The target was a ferrous iron transporter FeoA-like domain-containing protein from unclassified Acidobacteriota.

Target sequence: MEPQPDENRQGSEAGIRLVQLGRGDRGRMAAAELERDECQLLHALGLTDRCLLKVCKQGDPCIVQVRATRIGISQRLAERILVVPAESE

Starting nanobody, numbered sequentially along the chain: QVQLQESGGGSVQAGGSLRLSCVASGSTSNIYVMDWYRQAPGKQRELVAGIASNGRATYGDFVKGRFTISRDNAKNTVYLQMDSLKPEDTAVYYCAATVRLTATRYIKYWGHGTQVTVSS

Co-folded model of the target and the binder:
Amino acid sequence: MEPQPDENRQGSEAGIRLVQLGRGDRGRMAAAELERDECQLLHALGLTDRCLLKVCKQGDPCIVQVRATRIGISQRLAERILVVPAESE
Amino acid sequence: QVQLQESGGGSVQAGGSLRLSCVASGSTSNIYVMDWYRQAPGKQRELVAGIASNGRATYGDFVKGRFTISRDNAKNTVYLQMDSLKPEDTAVYYCAATVRLTATRYIKYWGHGTQVTVSS
């Protein structure tokens, strides 16, 4: 659930949206602002909590690499997936 | 420790334009990205546009080239130019800033929102 704007003037811990990472950037899965069935789909694809991903291509679809697998994620879903940016190598 | 002040909302006829502004103050040097979100009654809040500190812009799928995000680093201000407005764009528009506190900790701050109403 997104925090209410007025309640978060002091700030709250958050990530950024997956669509906001650049090509080649890495991020660690955080929360998702999705329905439960959509979250379960992401888990079945290997996009679990704290999993490390690398953005191969932004767009529709957004292509990410998780371990040895590349996964296409619609832009609609990528707009609602939260990640914590990881150090780029 | 970041405060956000939106302005520029209002009413406009369909096909018109509005420019929203968001001024960030406080500890602004570690802002990673600034965003615009919107929320219409009965709908989930959705990303409209975001701009990273390096200038890279991102847009929500529904924007279809009608909106442009930009920033003025000297003024710590982010703009959303909204053209070709439709009644479906009617919503409260919120500015948000995500600040990097550590390598692994990010904090998001929100503005109070500004109403945009597009009449047919």

All structures and binding effects described here were predicted by computation, and none should be taken as an experimental result.

The first mutant, T104D with K108R in the nanobody's CDR3, was computed to be about neutral. Asp104 only grazed target Val84, as threonine had. Arg108 kept lysine's contacts with target Ser12 and Ala14 and added a hydrogen bond to the Gly15 backbone, but its positive charge still lay near target Arg17. The starting design remained the baseline.

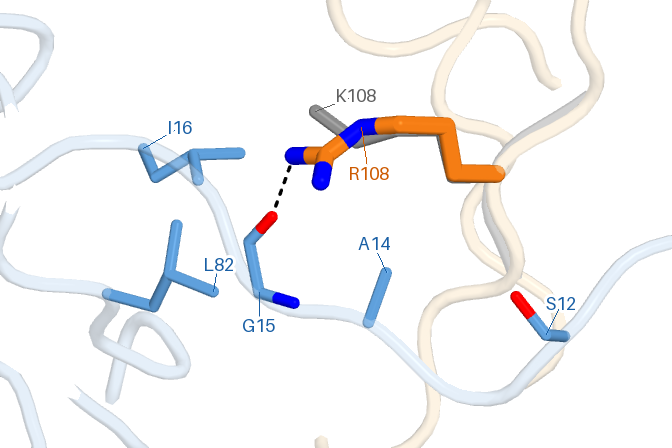
K108R near target Ser12, Ala14 and Gly15, with the old side chain in gray, the new one in orange and target residues in blue. The close-ups each come from a single predicted structure, whose polar contacts are dashed; the description keeps to bonds found in a majority of the models.

Combining V33Y and D35R in CDR1 was computed to be strongly unfavorable. Val33 had brushed target Ile16 and Gln20, and Asp35 had hydrogen-bonded to Gln20. The mutant could not be placed reliably on the target. Crowding was plausible with two larger side chains, as was a cost from reversing the charge.

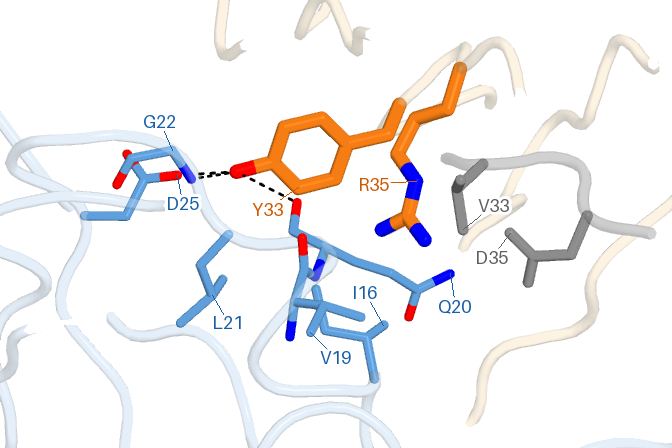
V33Y and D35R with target Ile16, Val19 and Gln20.

A103F with K108R was computed to be unfavorable and left the binding mode uncertain. Ala103, in CDR3, had lightly touched target Pro85 and Glu87. Because K108R had appeared in a neutral mutant, suspicion fell on the bulky phenylalanine, although it was never tested alone.

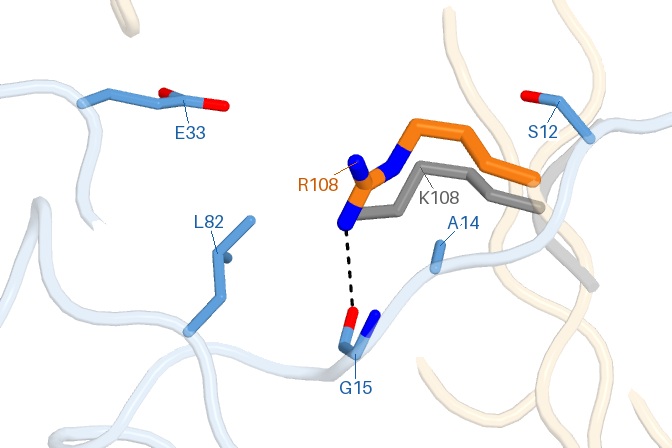
K108R beside target Ser12, Ala14 and Gly15.

Together, A52K and R56L in CDR2 and T104D were computed to be favorable. Ala52 had made no lasting contact, whereas Lys52 reached the backbone of target Gln20 and formed a salt bridge with Asp25. Leu56 gave up arginine's hydrogen bonds to the target backbone from Val19 to Leu21, Asp104 still grazed target Val84, and binder Thr98 lost its packing against target Ile16. The new charge pair may have outweighed these losses. This mutant became the baseline.

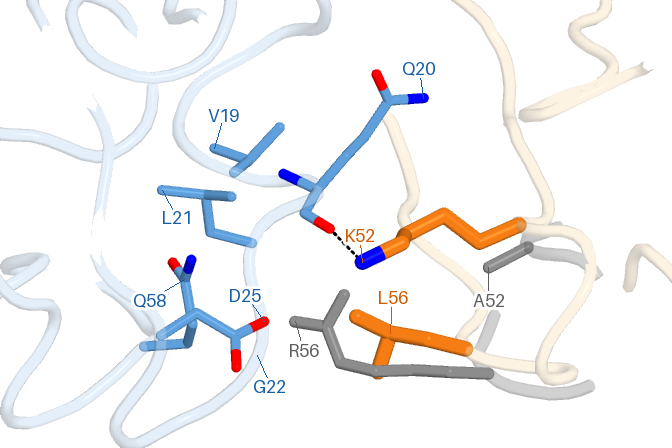
R56L and A52K with target Val19 through Gly22 and Asp25.

On that baseline, Y109S in CDR3 was computed to be unfavorable. Tyrosine had rested against target Gln10, and serine hydrogen-bonded to it instead. A small polar group apparently could not replace the broad surface of the ring.

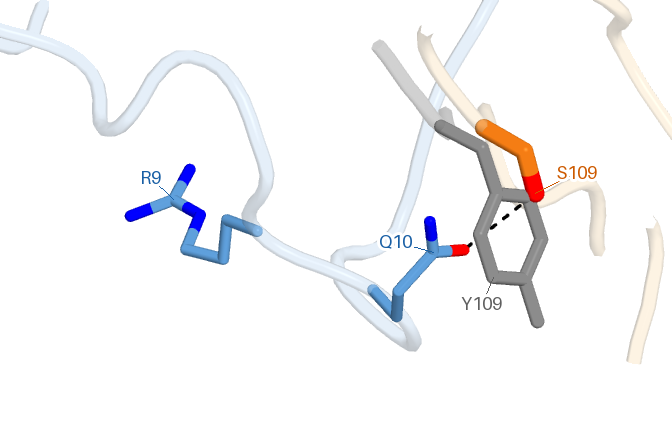
Y109S next to target Arg9 and Gln10.

The computed effect of T98S, also in CDR3, was strongly unfavorable, with no dependable model of the complex. Thr98 had only skimmed target Gly15, so its contacts did not explain the result. Threonine's branched side chain may have helped hold the loop in shape.

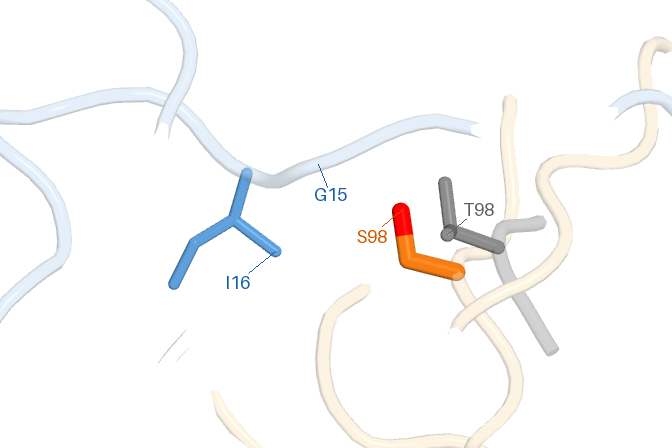
T98S near target Gly15 and Ile16.

A mutant carrying L56R, D104H and Y106F was computed to be unfavorable. Arg56 now bonded to the backbone of target Arg23 and paired with Asp25, while His104 made only glancing contacts. Phe106 kept tyrosine's backbone bond to target Glu13 and contact with Gly15, but its ring lay against Ile16 and Pro85 instead of Glu13. The nanobody shifted, losing the bonds from its Tyr37 to target Arg17 and its Lys52 to target Gln20, along with Thr58's contact with target Val19. The new interactions seemed not to repay those losses.

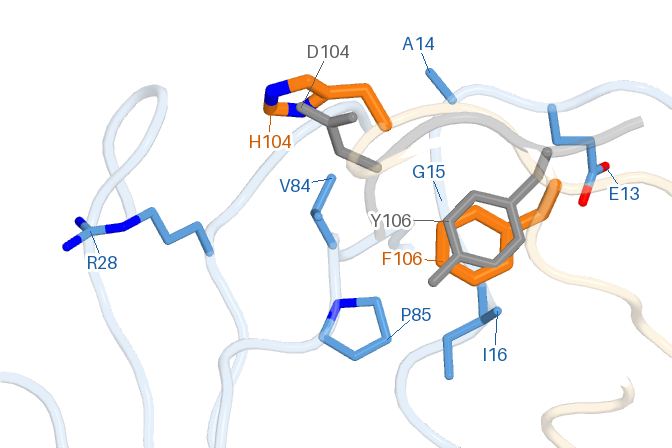
Y106F and D104H with target Glu13 through Ile16, Val84 and Pro85.

Y109K was computed to be strongly unfavorable. The ring that had covered target Gln10 gave way to a flexible, charged chain, and no trustworthy placement emerged. Taken with the serine result, this suggested that the site preferred a flat aromatic surface.

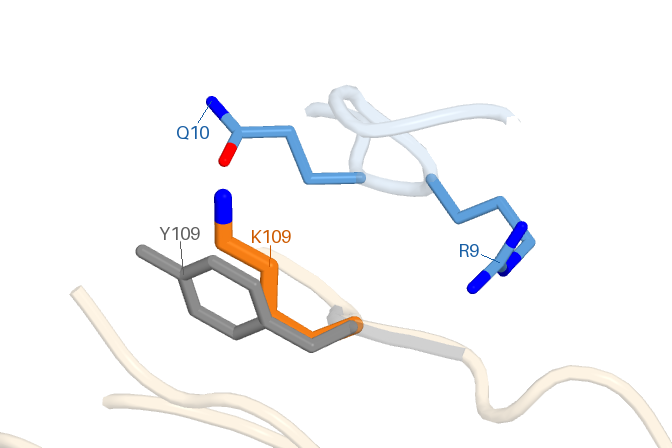
Y109K, overlaid on the earlier design's pose, near target Arg9 and Gln10.

In CDR2, A57L was computed to be favorable. Neither alanine nor leucine touched the target consistently, and the backbone bond from binder Tyr59 to target Gln75 disappeared. The contacts therefore offered no explanation, though leucine may have steadied the nanobody itself. The mutation joined the baseline.

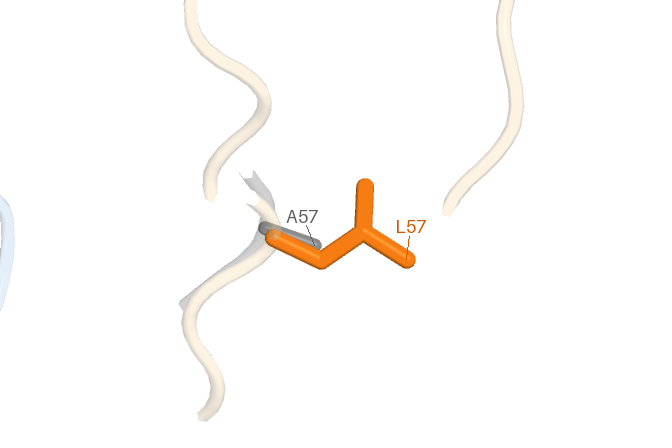
A57L, with no target residue close enough to be drawn.

Pairing Y32S with Y106Q was computed to be strongly unfavorable, and the complex became uncertain. Tyr32 in CDR1 had lain against target Ile16 and Pro85. Tyr106 in CDR3 had covered target Val84 and Pro85 while bonding backbone to backbone with Ala14. Smaller polar residues probably served this hydrophobic patch poorly.

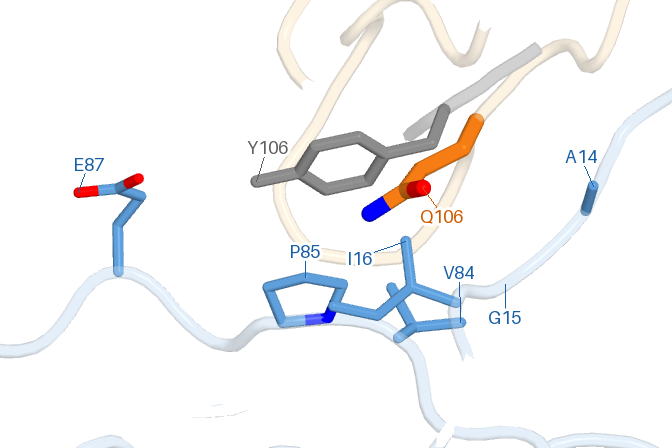
Y106Q, overlaid on the earlier design's pose, with target Ala14, Ile16, Val84 and Pro85.

Y106G with I107F was also computed to be strongly unfavorable, giving no reliable binding mode. Glycine removed the ring from target Val84 and Pro85 and probably loosened the loop. Phenylalanine added bulk where Ile107 had fitted along target Gly11 to Glu13. Either change could have been responsible.

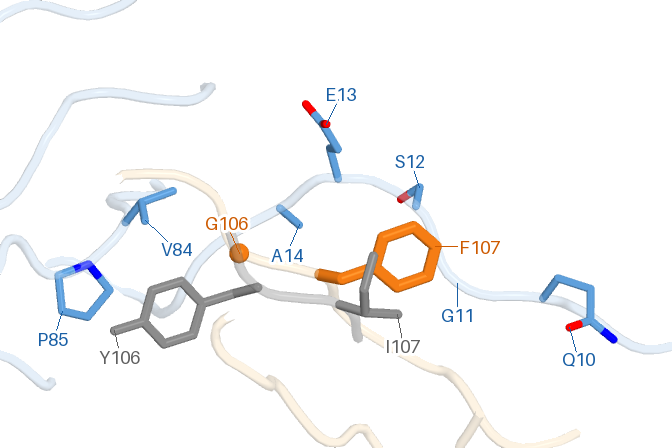
I107F and Y106G with target Gly11 through Ala14, Val84 and Pro85.

For Y32N, D35L and D104N, the computed effect was strongly unfavorable, and the nanobody's position was unresolved. Asn32 offered little hydrophobic surface to target Ile16 and Pro85, and leucine's side chain could not reproduce Asp35's hydrogen bond to target Gln20. Asp104 had had little contact to lose, making the CDR1 changes the likelier causes.

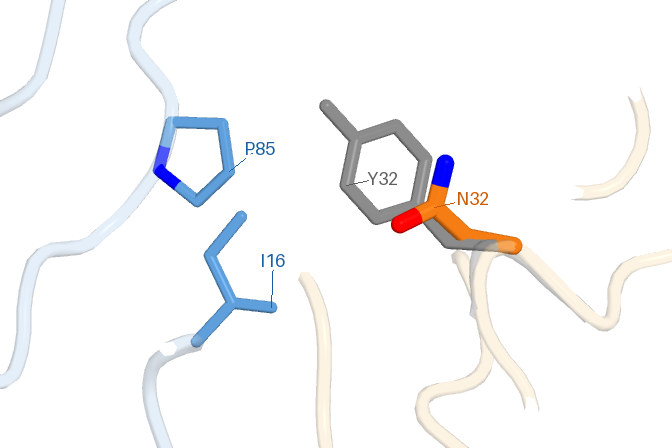
Y32N, overlaid on the earlier design's pose, beside target Ile16 and Pro85.

The CDR3 mutations R100N, Y106I and Y109V were computed to be highly unfavorable as a set, with no credible complex. They removed Arg100's salt bridge to target Glu87, along with the rings lying on target Val84 and Pro85 and on Gln10 and Gly11. Keeping positions 106 and 109 hydrophobic was not enough in this combination.

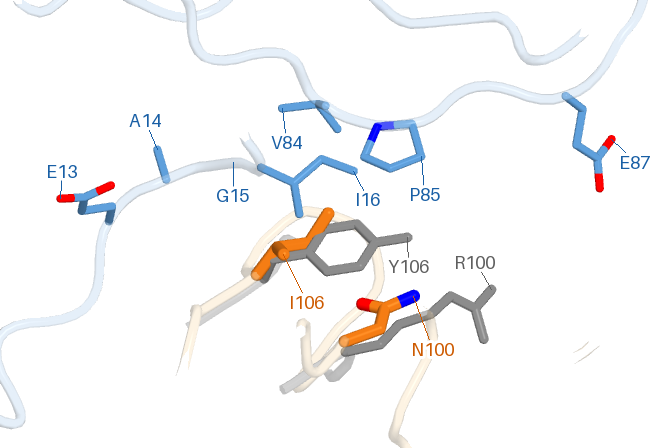
Y106I and R100N with target Val84, Pro85 and Glu87.

K52R with I107P was computed to be favorable. Arg52 preserved lysine's bonds to the target's Gln20 backbone and Asp25. Pro107 touched only target Gly11, where isoleucine had also reached Ser12 and Glu13, but it may have stiffened CDR3. Binder Tyr106 and Lys108 lost their contacts with target Ala14. Meanwhile, binder Arg45 bonded to target Asn8, binder Tyr59 regained its bond to target Gln75, and binder Asp61 came near the like-charged target Asp60. Both mutations entered the baseline.

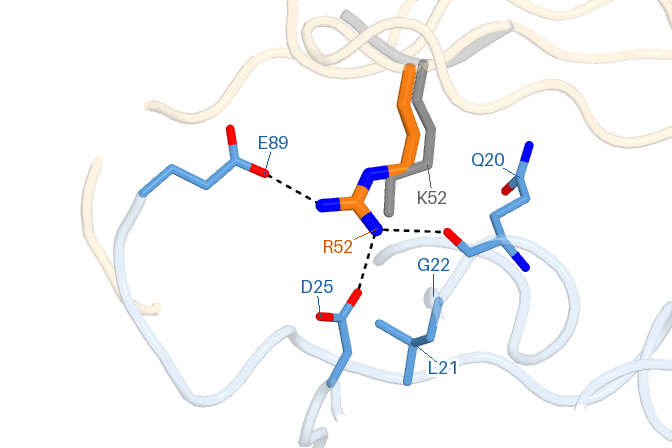
K52R with target Gln20, Leu21, Gly22 and Asp25.

R52V, L56Y and R105K were together computed to be strongly unfavorable. Val52 merely brushed target Gln20 and could not pair with Asp25. Lys105 lost arginine's salt bridge and packing with target Glu13. Tyr56 settled against target Gln20 more closely than leucine had, and binder Tyr106 gained contacts with target Ala14 and Gly15, but these apparently could not offset the lost charge pairs.

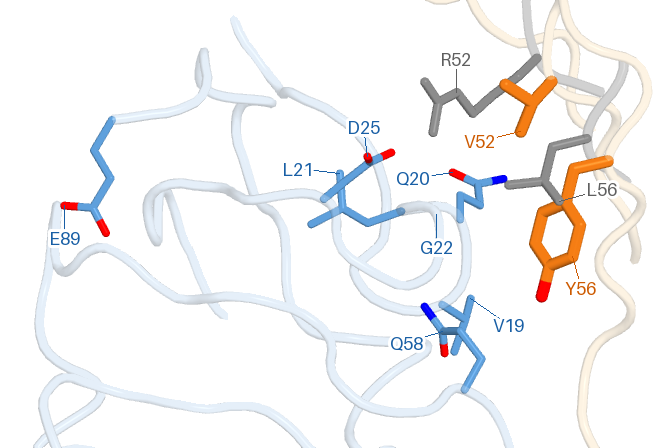
L56Y and R52V with target Val19 through Gly22 and Asp25.

On its own, D35T was computed to be strongly unfavorable and yielded no convincing placement. Threonine can form hydrogen bonds, but it lacks aspartate's charge and reach. This result isolated position 35 and suggested that the carboxylate's bond to target Gln20 was hard to replace.

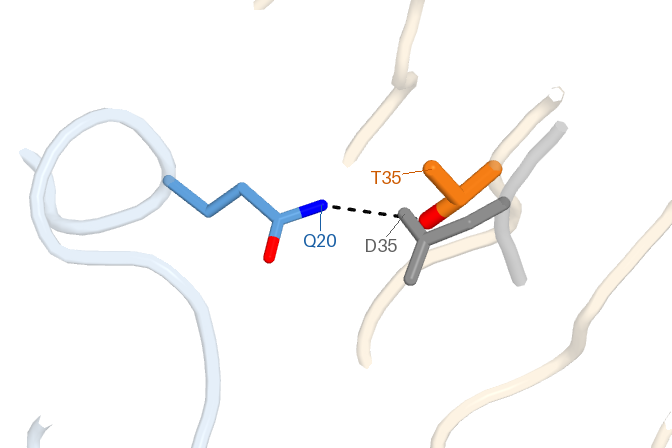
D35T beside target Gln20.

The reversion R52K was computed to be unfavorable. Lysine still bonded to the target's Gln20 backbone and Asp25, while binder Tyr106 and Lys108 gained contacts with target Gly15 and Ala14, respectively. The contacts alone did not explain the decline, but this single change showed that arginine was preferred in this baseline. Its broad guanidinium group may have bridged its partners with better geometry.

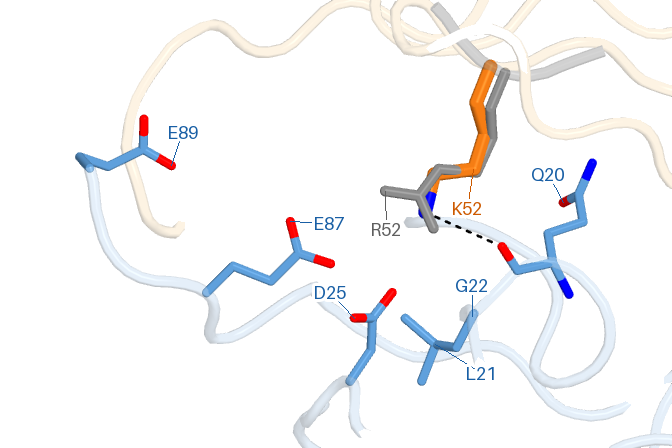
R52K with target Gln20, Asp25, Glu87 and Glu89.

In CDR2, T58W was computed to be strongly unfavorable. Threonine had nestled against target Val19 and Gln20, whereas tryptophan left Gln20 and spread across Val19, Gln75 and Glu79. Binder Leu56 gained contact with target Leu21, but Tyr37 lost its packing against target Arg17, Lys108 moved near that same positive charge, and Asp61 lost its backbone bond to target Glu79. The large ring probably disturbed the surrounding fit.

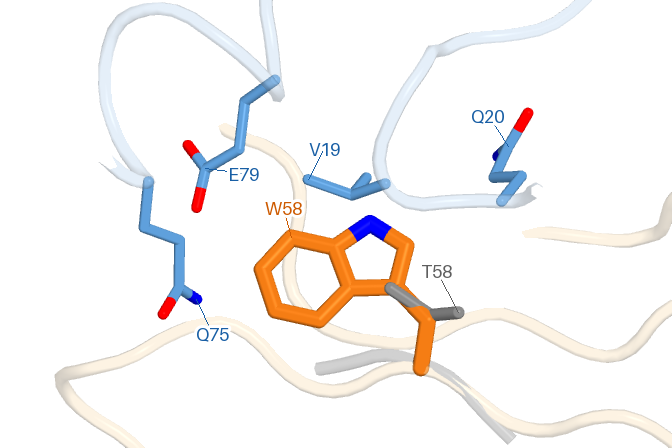
T58W with target Val19, Gln20, Gln75 and Glu79.

The best design was therefore the baseline established by K52R and I107P. Relative to the start, it carried A52R, R56L, A57L, T104D and I107P, which together were computed to be strongly favorable, with a confidently modelled interface.

Final nanobody sequence: QVQLQESGGGSVQAGGSLRLSCVASGSTSNIYVMDWYRQAPGKQRELVAGIRSNGLLTYGDFVKGRFTISRDNAKNTVYLQMDSLKPEDTAVYYCAATVRLTADRYPKYWGHGTQVTVSS

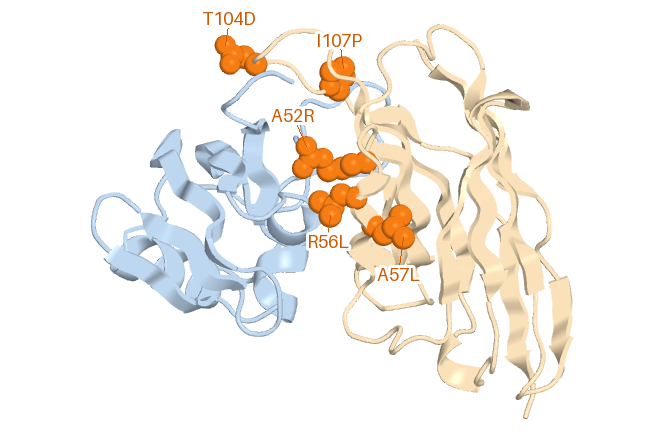
The final complex, with the target in pale blue, the nanobody in pale orange and side chains that differ from the start as orange spheres.

Around target Gln20 and Asp25, the predictions favored a long, positive side chain at binder position 52, preferably arginine, with aspartate at 35 and a compact threonine at 58. Along target Gln10 to Ile16, they favored a CDR3 held by backbone hydrogen bonds, with Tyr109 against Gln10 and Gly11 and threonine retained at 98. Binder Tyr32 and Tyr106 covered the target's hydrophobic Ile16, Val84 and Pro85, and binder Arg105 paired with target Glu13, although these positions were changed only in combinations. Framework residues Tyr37, Gln44, Arg45 and Trp110 added modelled contacts with target Arg17, Arg80, Asn8 and Gln10 but were never varied.

The predictions argued against removing the interface tyrosines, giving up Asp35 or the charge pair at 52, shortening Thr98 and crowding position 58. They favored keeping existing interactions intact, since new contacts gained at their expense often accompanied weaker predicted binding.